User: The target is a bacterial ATP-cone domain-containing protein.

Target sequence: MFKKIKKRDGRIVKFNQRKITDAIFKAGQETREFGLDISKKLSNKVLDRAKEIIRDDIPAVEQIQDIVETVLIESRYIKTAKAYIIYRDQHARIRDLKKTISLDLVDEYINNEDWRVNENSNMTYSLQGLNNHISSVISSHYWLYKIRN

Starting minibinder: MSPEERLILEYQQERLGDLEEMLDEGADVEDVYEDFADLAELVRENGQGPEFAEVRERLDEAARRVLAALEAANQ

The predicted pose of the binder on its target:
Amino acid sequence: MFKKIKKRDGRIVKFNQRKITDAIFKAGQETREFGLDISKKLSNKVLDRAKEIIRDDIPAVEQIQDIVETVLIESRYIKTAKAYIIYRDQHARIRDLKKTISLDLVDEYINNEDWRVNENSNMTYSLQGLNNHISSVISSHYWLYKIRN
Amino acid sequence: MSPEERLILEYQQERLGDLEEMLDEGADVEDVYEDFADLAELVRENGQGPEFAEVRERLDEAARRVLAALEAANQ
Repeated sequence: MFKKIKKRDGRIVKFNQRKITDAIFKAGQETREFGLDISKKLSNKVLDRAKEIIRDDIPAVEQIQDIVETVLIESRYIKTAKAYIIYRDQHARIRDLKKTISLDLVDEYINNEDWRVNENSNMTYSLQGLNNHISSVISSHYWLYKIRN
Repeated sequence: MSPEERLILEYQQERLGDLEEMLDEGADVEDVYEDFADLAELVRENGQGPEFAEVRERLDEAARRVLAALEAANQ
């Protein structure tokens, strides 16, 4: 079992298989091809394959992601493999945006959308329509904004 | 609740435990925030039913801890 993983920015952090499962689950839900049970099984296949291919004690995150794509294709979840590849690219772009987007800027945007007057419209859901690429940033700011108010 | 919903609920509880452990151990603020953002997205997309109310309440408390950590890091 891997203990650590190397992120794109070079930081070495604790390995958590559930992060792999999360990504597979999200992609499978978007395509409606499978749910969490199959996602866990696919995640286990990814880990087994990674132990065979990756000789280093500390895998790079991109090595794991390449293996996820291979496992999805080999398991014949082609729509999900495509969704995963797109999600992977979008998530990388969102990380770059997180470096340039301040919490104050997102809070200012949320306050200007007048979502409090439209209590059931949930501005977070409409912001997904702006670009799916920033979904996690918006989700985090929505929860933090809710807590402050 | 359906078997699928039970699996999702249990999974969210595990992921929340991961975040709470990171907070307890004083993990780097960047890693804490990243994990929180991913979990918040997961809960928003899969945890809106009444059966998930406890997970949302625990996430609210975790969010307060994450906010405190972010504010401390800025000072």

Advisor: All structures and binding effects here are computed estimates that experiments would have to confirm.

User: What do A27D, in a binder loop, and R44Q, in helix 2, do?

Advisor: They are predicted to strengthen binding, and this design becomes the reference. A27 had no steady contact, whereas D27 forms a salt bridge with target K14, which also switches from binder E21 to E25. Q44 gives up the arginine's contacts with target Q128 and S139, so the new charge pair is the likelier source of the gain.

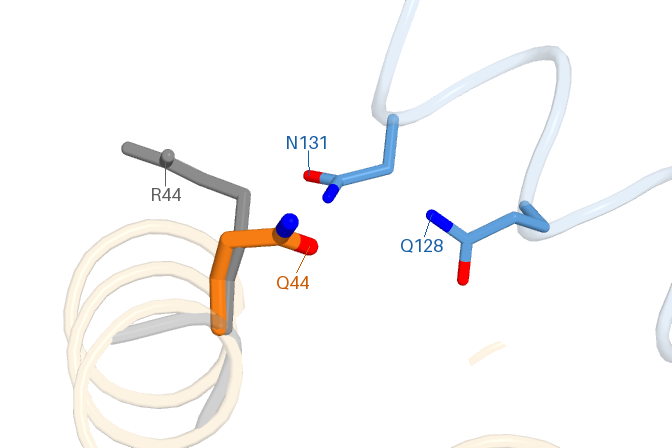
R44Q near target Q128 and N131, with the old side chain gray, the new one orange and target residues blue. In every panel, a dashed line is a polar contact in that particular model; only those that persist from model to model count as bonds in the text.

User: Next come D18S, E30Y and D60Y, one in each helix.

Advisor: The modelled interaction gets much weaker, with no reliable pose. D18 hydrogen-bonded to target N16 and paired with R18, and serine lacks the charge for that pairing. E30 and D60 made little or no contact, so losing D18 is a plausible cause.

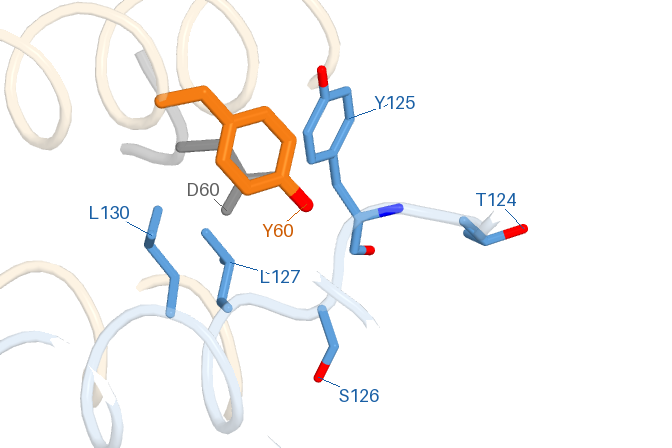
D60Y beside target T124 to L127 and L130.

User: What about R15T in helix 1 with E41S in helix 2?

Advisor: That is a large predicted loss, and the binder's placement becomes uncertain. R15 formed a salt bridge with target D22, and E41 with target K26. Short, neutral side chains can replace neither.

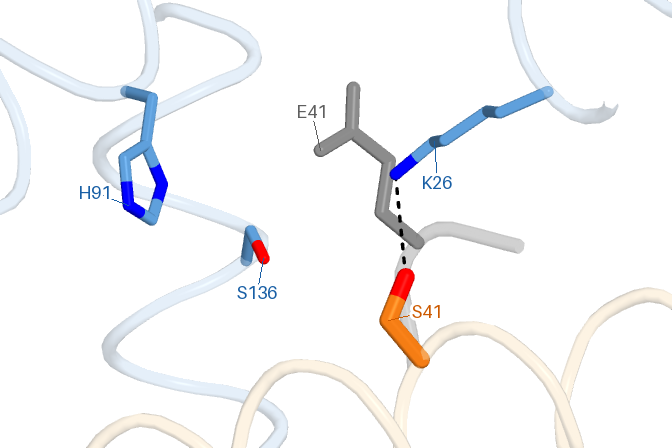
E41S with target K26, H91 and S136.

User: And D35V, D38Q and N46R, all in helix 2?

Advisor: They rank far lower, without a dependable pose. D35 and D38 paired with target K19 and R95, while N46 lay against F25. Removing acids and adding an arginine may suit this lysine- and arginine-rich surface poorly.

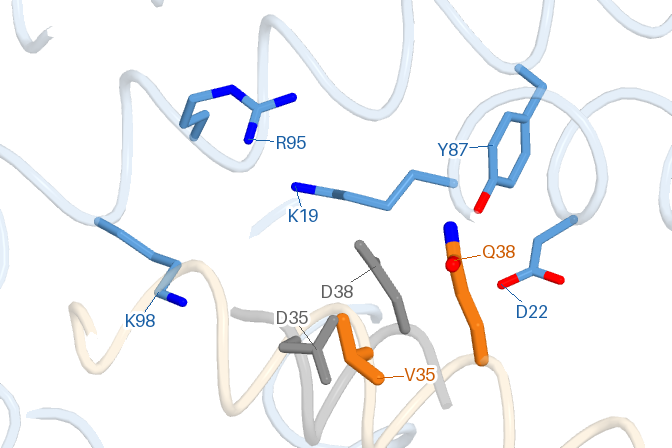
D38Q and D35V with target K19, D22, Y87, R95 and K98.

User: How do R15K and L42V fare?

Advisor: They are predicted to weaken binding greatly, leaving the pose unresolved. Lysine keeps the charge that R15 offered target D22, but lacks its broad guanidinium group. Valine is shorter than L42, which rested on target F25. Shape and reach may matter at either site.

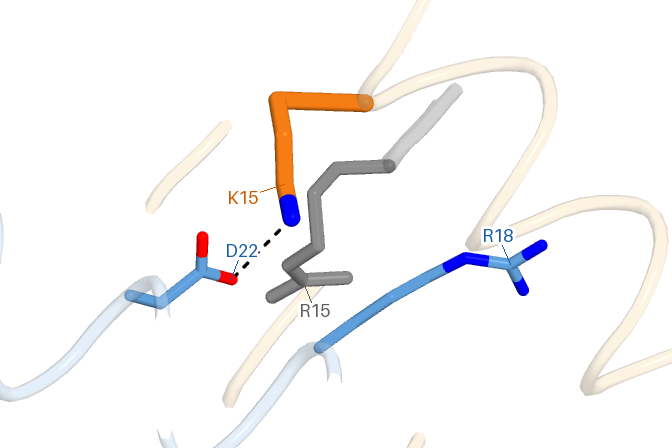
R15K with target R18 and D22.

User: What happens with I8K, A37G and N46E?

Advisor: The design ranks far lower, and no clear docking emerges. I8 and N46 both touched target F25, so charges now replace neutral neighbours of an aromatic ring. A37 had no lasting contact, but glycine could loosen helix 2.

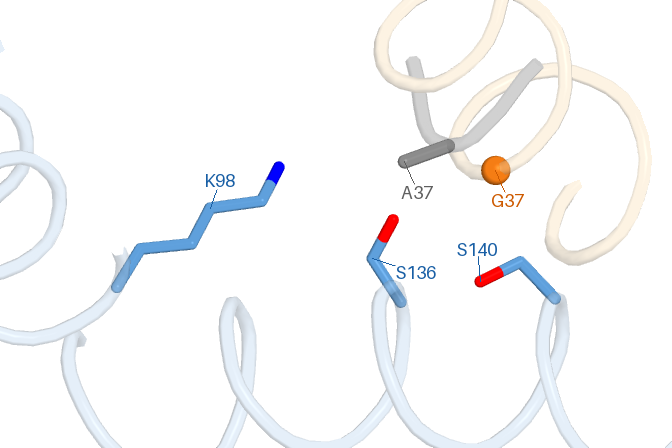
A37G with target K98, S136 and S140.

User: What of Y33W, D35I and D38M in helix 2?

Advisor: They are predicted to be strongly deleterious, with no trustworthy pose. Y33 had no regular partner, but hydrophobic residues at 35 and 38 cannot keep the salt bridges to target K19 and R95, which may explain the loss.

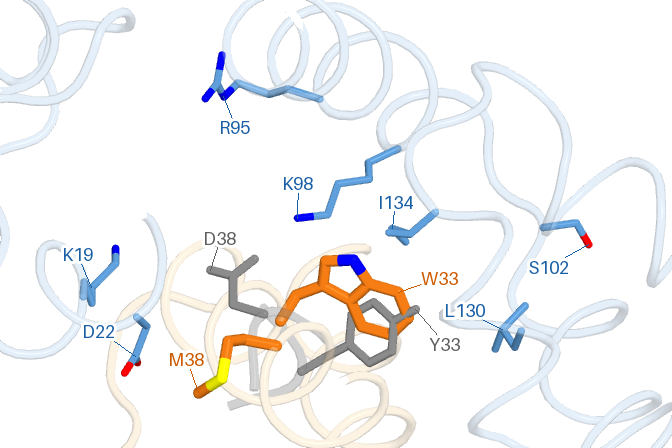
Y33W and D38M amid target residues including K19, D22, R95 and K98.

User: Now take L7E in helix 1, with Y33E and E45R in helix 2.

Advisor: This is a predicted gain and the new reference. L7 only grazed target L36, while E7 lies against L36 and D37 and pairs with K40, perhaps outweighing repulsion from D37. E33 makes no steady contact. R45 rests on target K26 without the former salt bridge, and binder D38 picks up target K19.

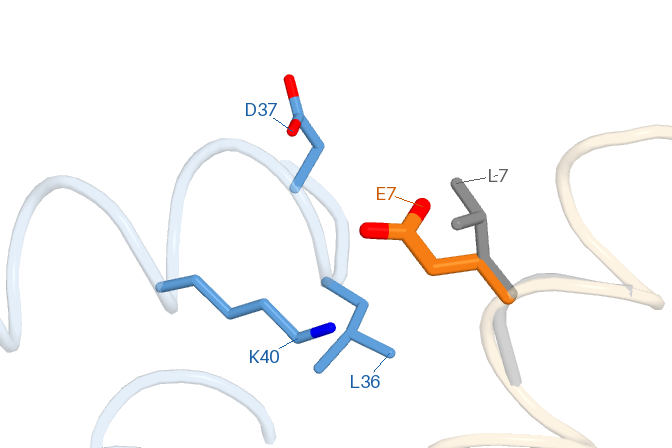
L7E with target L36, D37 and K40.

User: How about E7Y, with L67Q and E71R in helix 3?

Advisor: Predicted binding falls sharply, and the pose is uncertain. Tyrosine cannot keep E7's salt bridge to target K40. L67 lay against target L144 and R148, and E71 paired with R148, so an arginine there could turn attraction into repulsion.

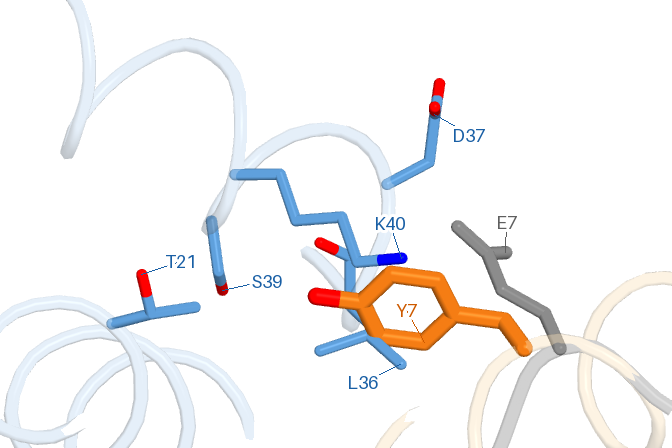
E7Y with target T21, L36, D37, S39 and K40.

User: What does R15T do alongside D18Q?

Advisor: The modelled interaction gets weaker. T15 still touches target R18 and Q18 keeps the hydrogen bond to N16, but the salt bridges to target D22 and R18 disappear and the binder shifts. Neutral polar contacts seem a poor substitute here.

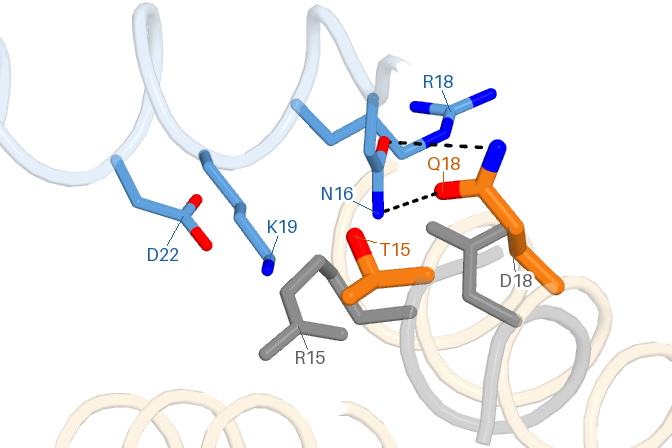
D18Q and R15T with target N16, R18, K19 and D22.

User: And D38Q with R45L?

Advisor: The pair ranks lower. Q38 trades the salt bridge with target K19 for a hydrogen bond to its backbone, and also touches D22. L45 lies against target Q29 instead of K26, and binder N46 loses its hydrogen bond to Q29. Either change could be responsible.

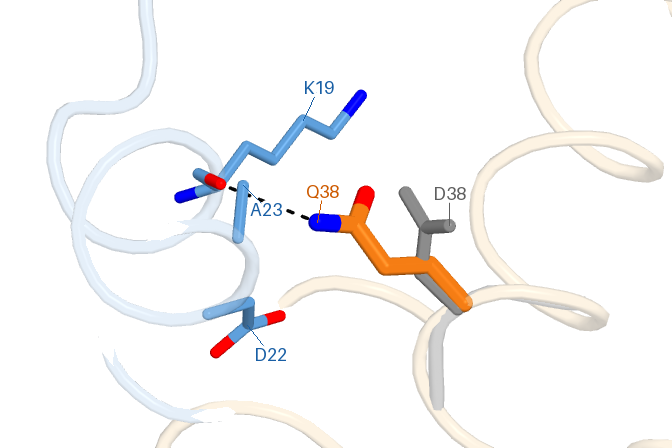
D38Q with target K19, D22 and A23.

User: What comes of E7K, D18W and E34D?

Advisor: A large predicted loss, with no settled pose. E7, D18 and E34 paired with target K40, R18 and K7, respectively. The changes reverse the first charge, remove the second and shorten the reach of the third, so each pairing is at risk.

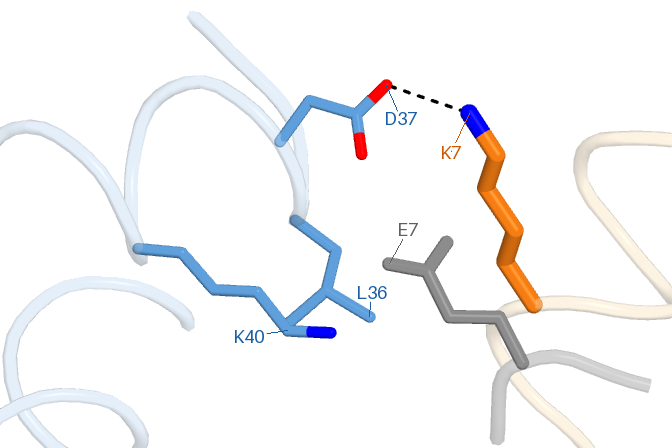
E7K with target L36, D37 and K40.

User: How do D31S and L42Q in helix 2 compare with the reference?

Advisor: They are predicted to weaken binding. S31 keeps only a hydrogen bond to target R11, where D31 had a salt bridge and touched V13. Q42 leaves target F25 to hydrogen-bond with D22, and binder Y11 loses contact with R18 and K40. The new hydrogen bonds apparently do not compensate.

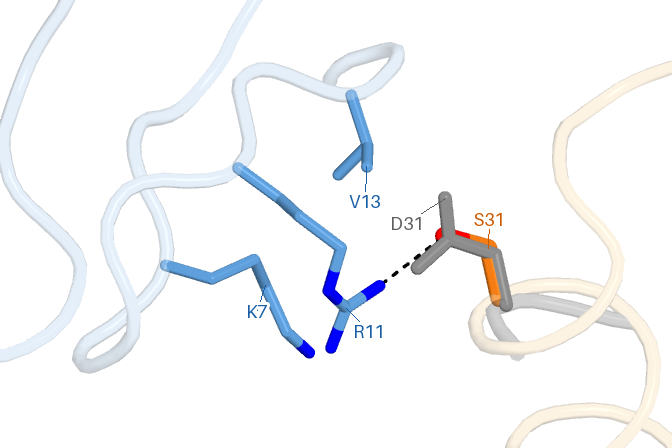
D31S with target K7, R11 and V13.

User: What about E14W in helix 1 and E71Y in helix 3?

Advisor: They rank far lower. W14 spreads over target R18, T21, D22 and L36 but loses the salt bridge to R18, and Y71 loses the one to R148. The pose shifts, bringing binder R15 near the like charge of target K26. The tryptophan may crowd the patch where binder Y11 sits.

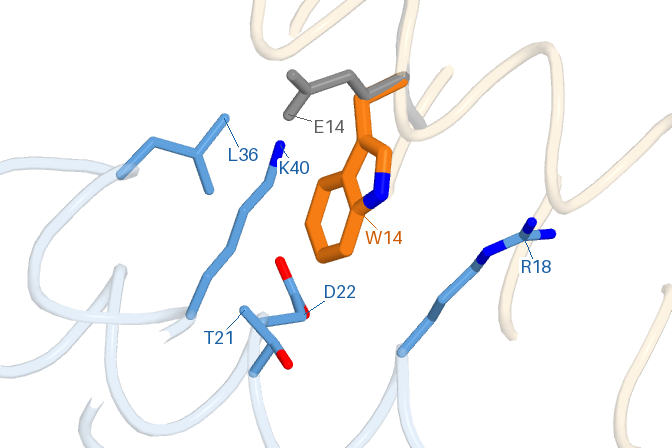
E14W with target R18, T21, D22, L36 and K40.

User: And Y11F in helix 1 with Q44I in helix 2?

Advisor: They are predicted to be beneficial, so the reference takes both. F11 stays against target R18, T21, D22 and L36, without tyrosine's hydrogen bonds or its contact with K40. Q44 had no steady partner, whereas I44 meets target L127, S139 and W143. Nonpolar packing may drive the gain, though neither change appears alone.

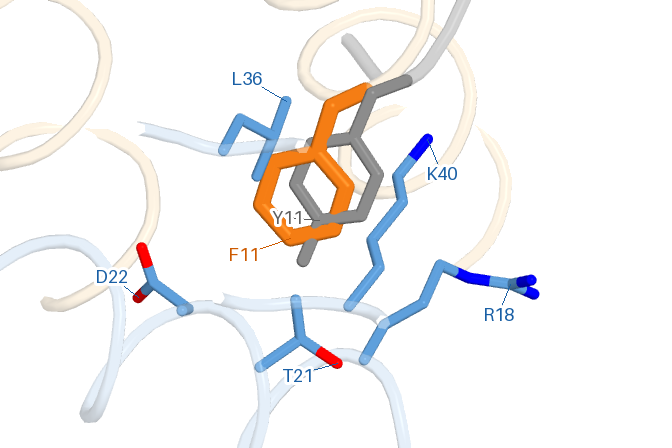
Y11F with target R18, T21, D22, L36 and K40.

User: What is the effect of E14Y, E41M and the loop change P50D?

Advisor: The modelled interaction gets far weaker, with no convincing pose. E14 lay against target R18, and E41 paired with K26 while touching S135 and S136. Losing acids beside these basic residues may be costly. P50 had no steady contact, but could help shape its loop.

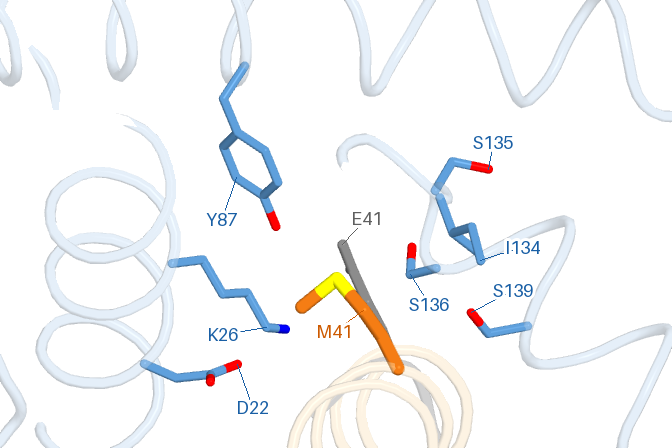
E41M amid target residues including K26, S135 and S136.

User: What about V29A, D35T and F36H in helix 2?

Advisor: The design ranks higher and becomes the reference. Position 29 stays out of contact, T35 only brushes target K19 as D35 did, and H36 gives up the phenylalanine's packing with target S140, W143 and L144. The binder shifts, with D28 pairing with target R11 as D31 and E34 let go of it. These contacts do not clearly explain the gain.

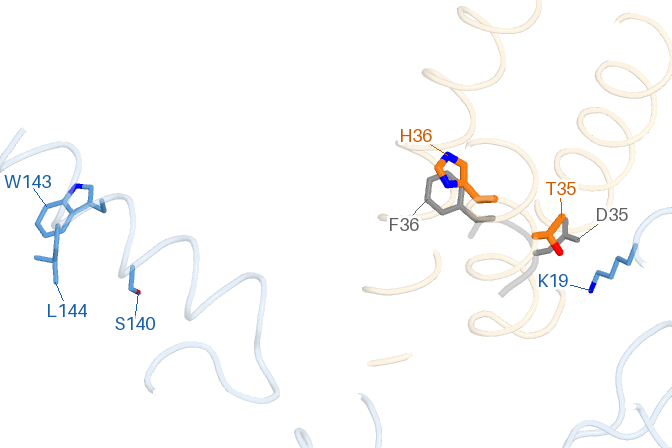
F36H and D35T with target K19, S140, W143 and L144.

User: And E30D, E33D and D38W?

Advisor: They are predicted to be strongly deleterious, and the pose is unreliable. Shortening E30 may break its salt bridge to target R11, while E33 only skimmed K98. D38 sat near target D22 and made a backbone hydrogen bond with K26, where tryptophan may be too bulky.

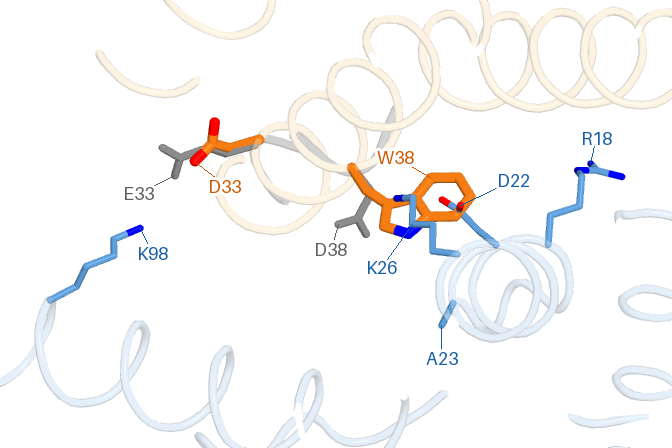
D38W and E33D with target R18, D22, A23, K26 and K98.

User: Which design is best overall?

Advisor: The one from trial 17, which ranks far above the start and has a confidently predicted interface. It carries L7E, Y11F, A27D, V29A, Y33E, D35T, F36H, R44I and E45R.

Its sequence is: MSPEEREILEFQQERLGDLEEMLDEGDDAEDVEETHADLAELVIRNGQGPEFAEVRERLDEAARRVLAALEAANQ

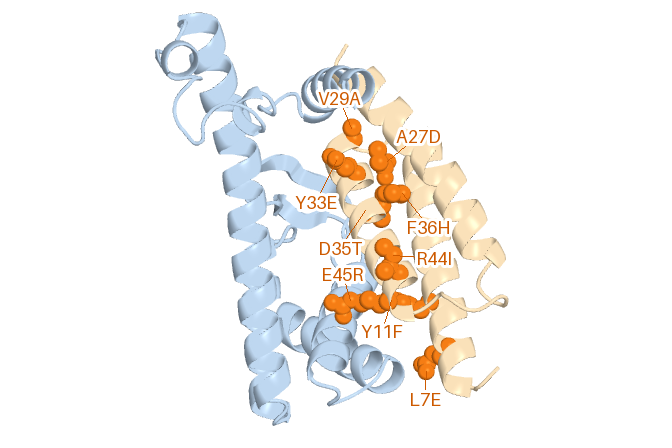
The final complex, with the target pale blue, the binder pale orange and side chains that differ from the start as orange spheres.

User: What does this target want from a binder?

Advisor: The predictions favor acids facing its basic residues, around a compact hydrophobic patch, all presented by binder helices 1 and 2 and the loop between them. Changes always came in groups, so individual preferences are inferences.

Binder E7 pairs with target K40, D18 with R18, E25 and D27 with K14, D28 and E30 with R11, D31 with K19, E34 with K7, and E41 with K26. Position 15 appears to need arginine for target D22. Binder F11 supplies an aromatic ring against target R18, T21, D22 and L36, while aliphatic I8 and L42 cover F25, beside neutral N46, which hydrogen-bonds to Q29. Packing against target W143 and L144 seems dispensable, since even I44 no longer shows that contact in the final pose.

The predictions argue against removing or reversing the paired charges, putting large aromatics at binder positions 14, 18 or 38, and shortening or adding charge to the side chains around target F25.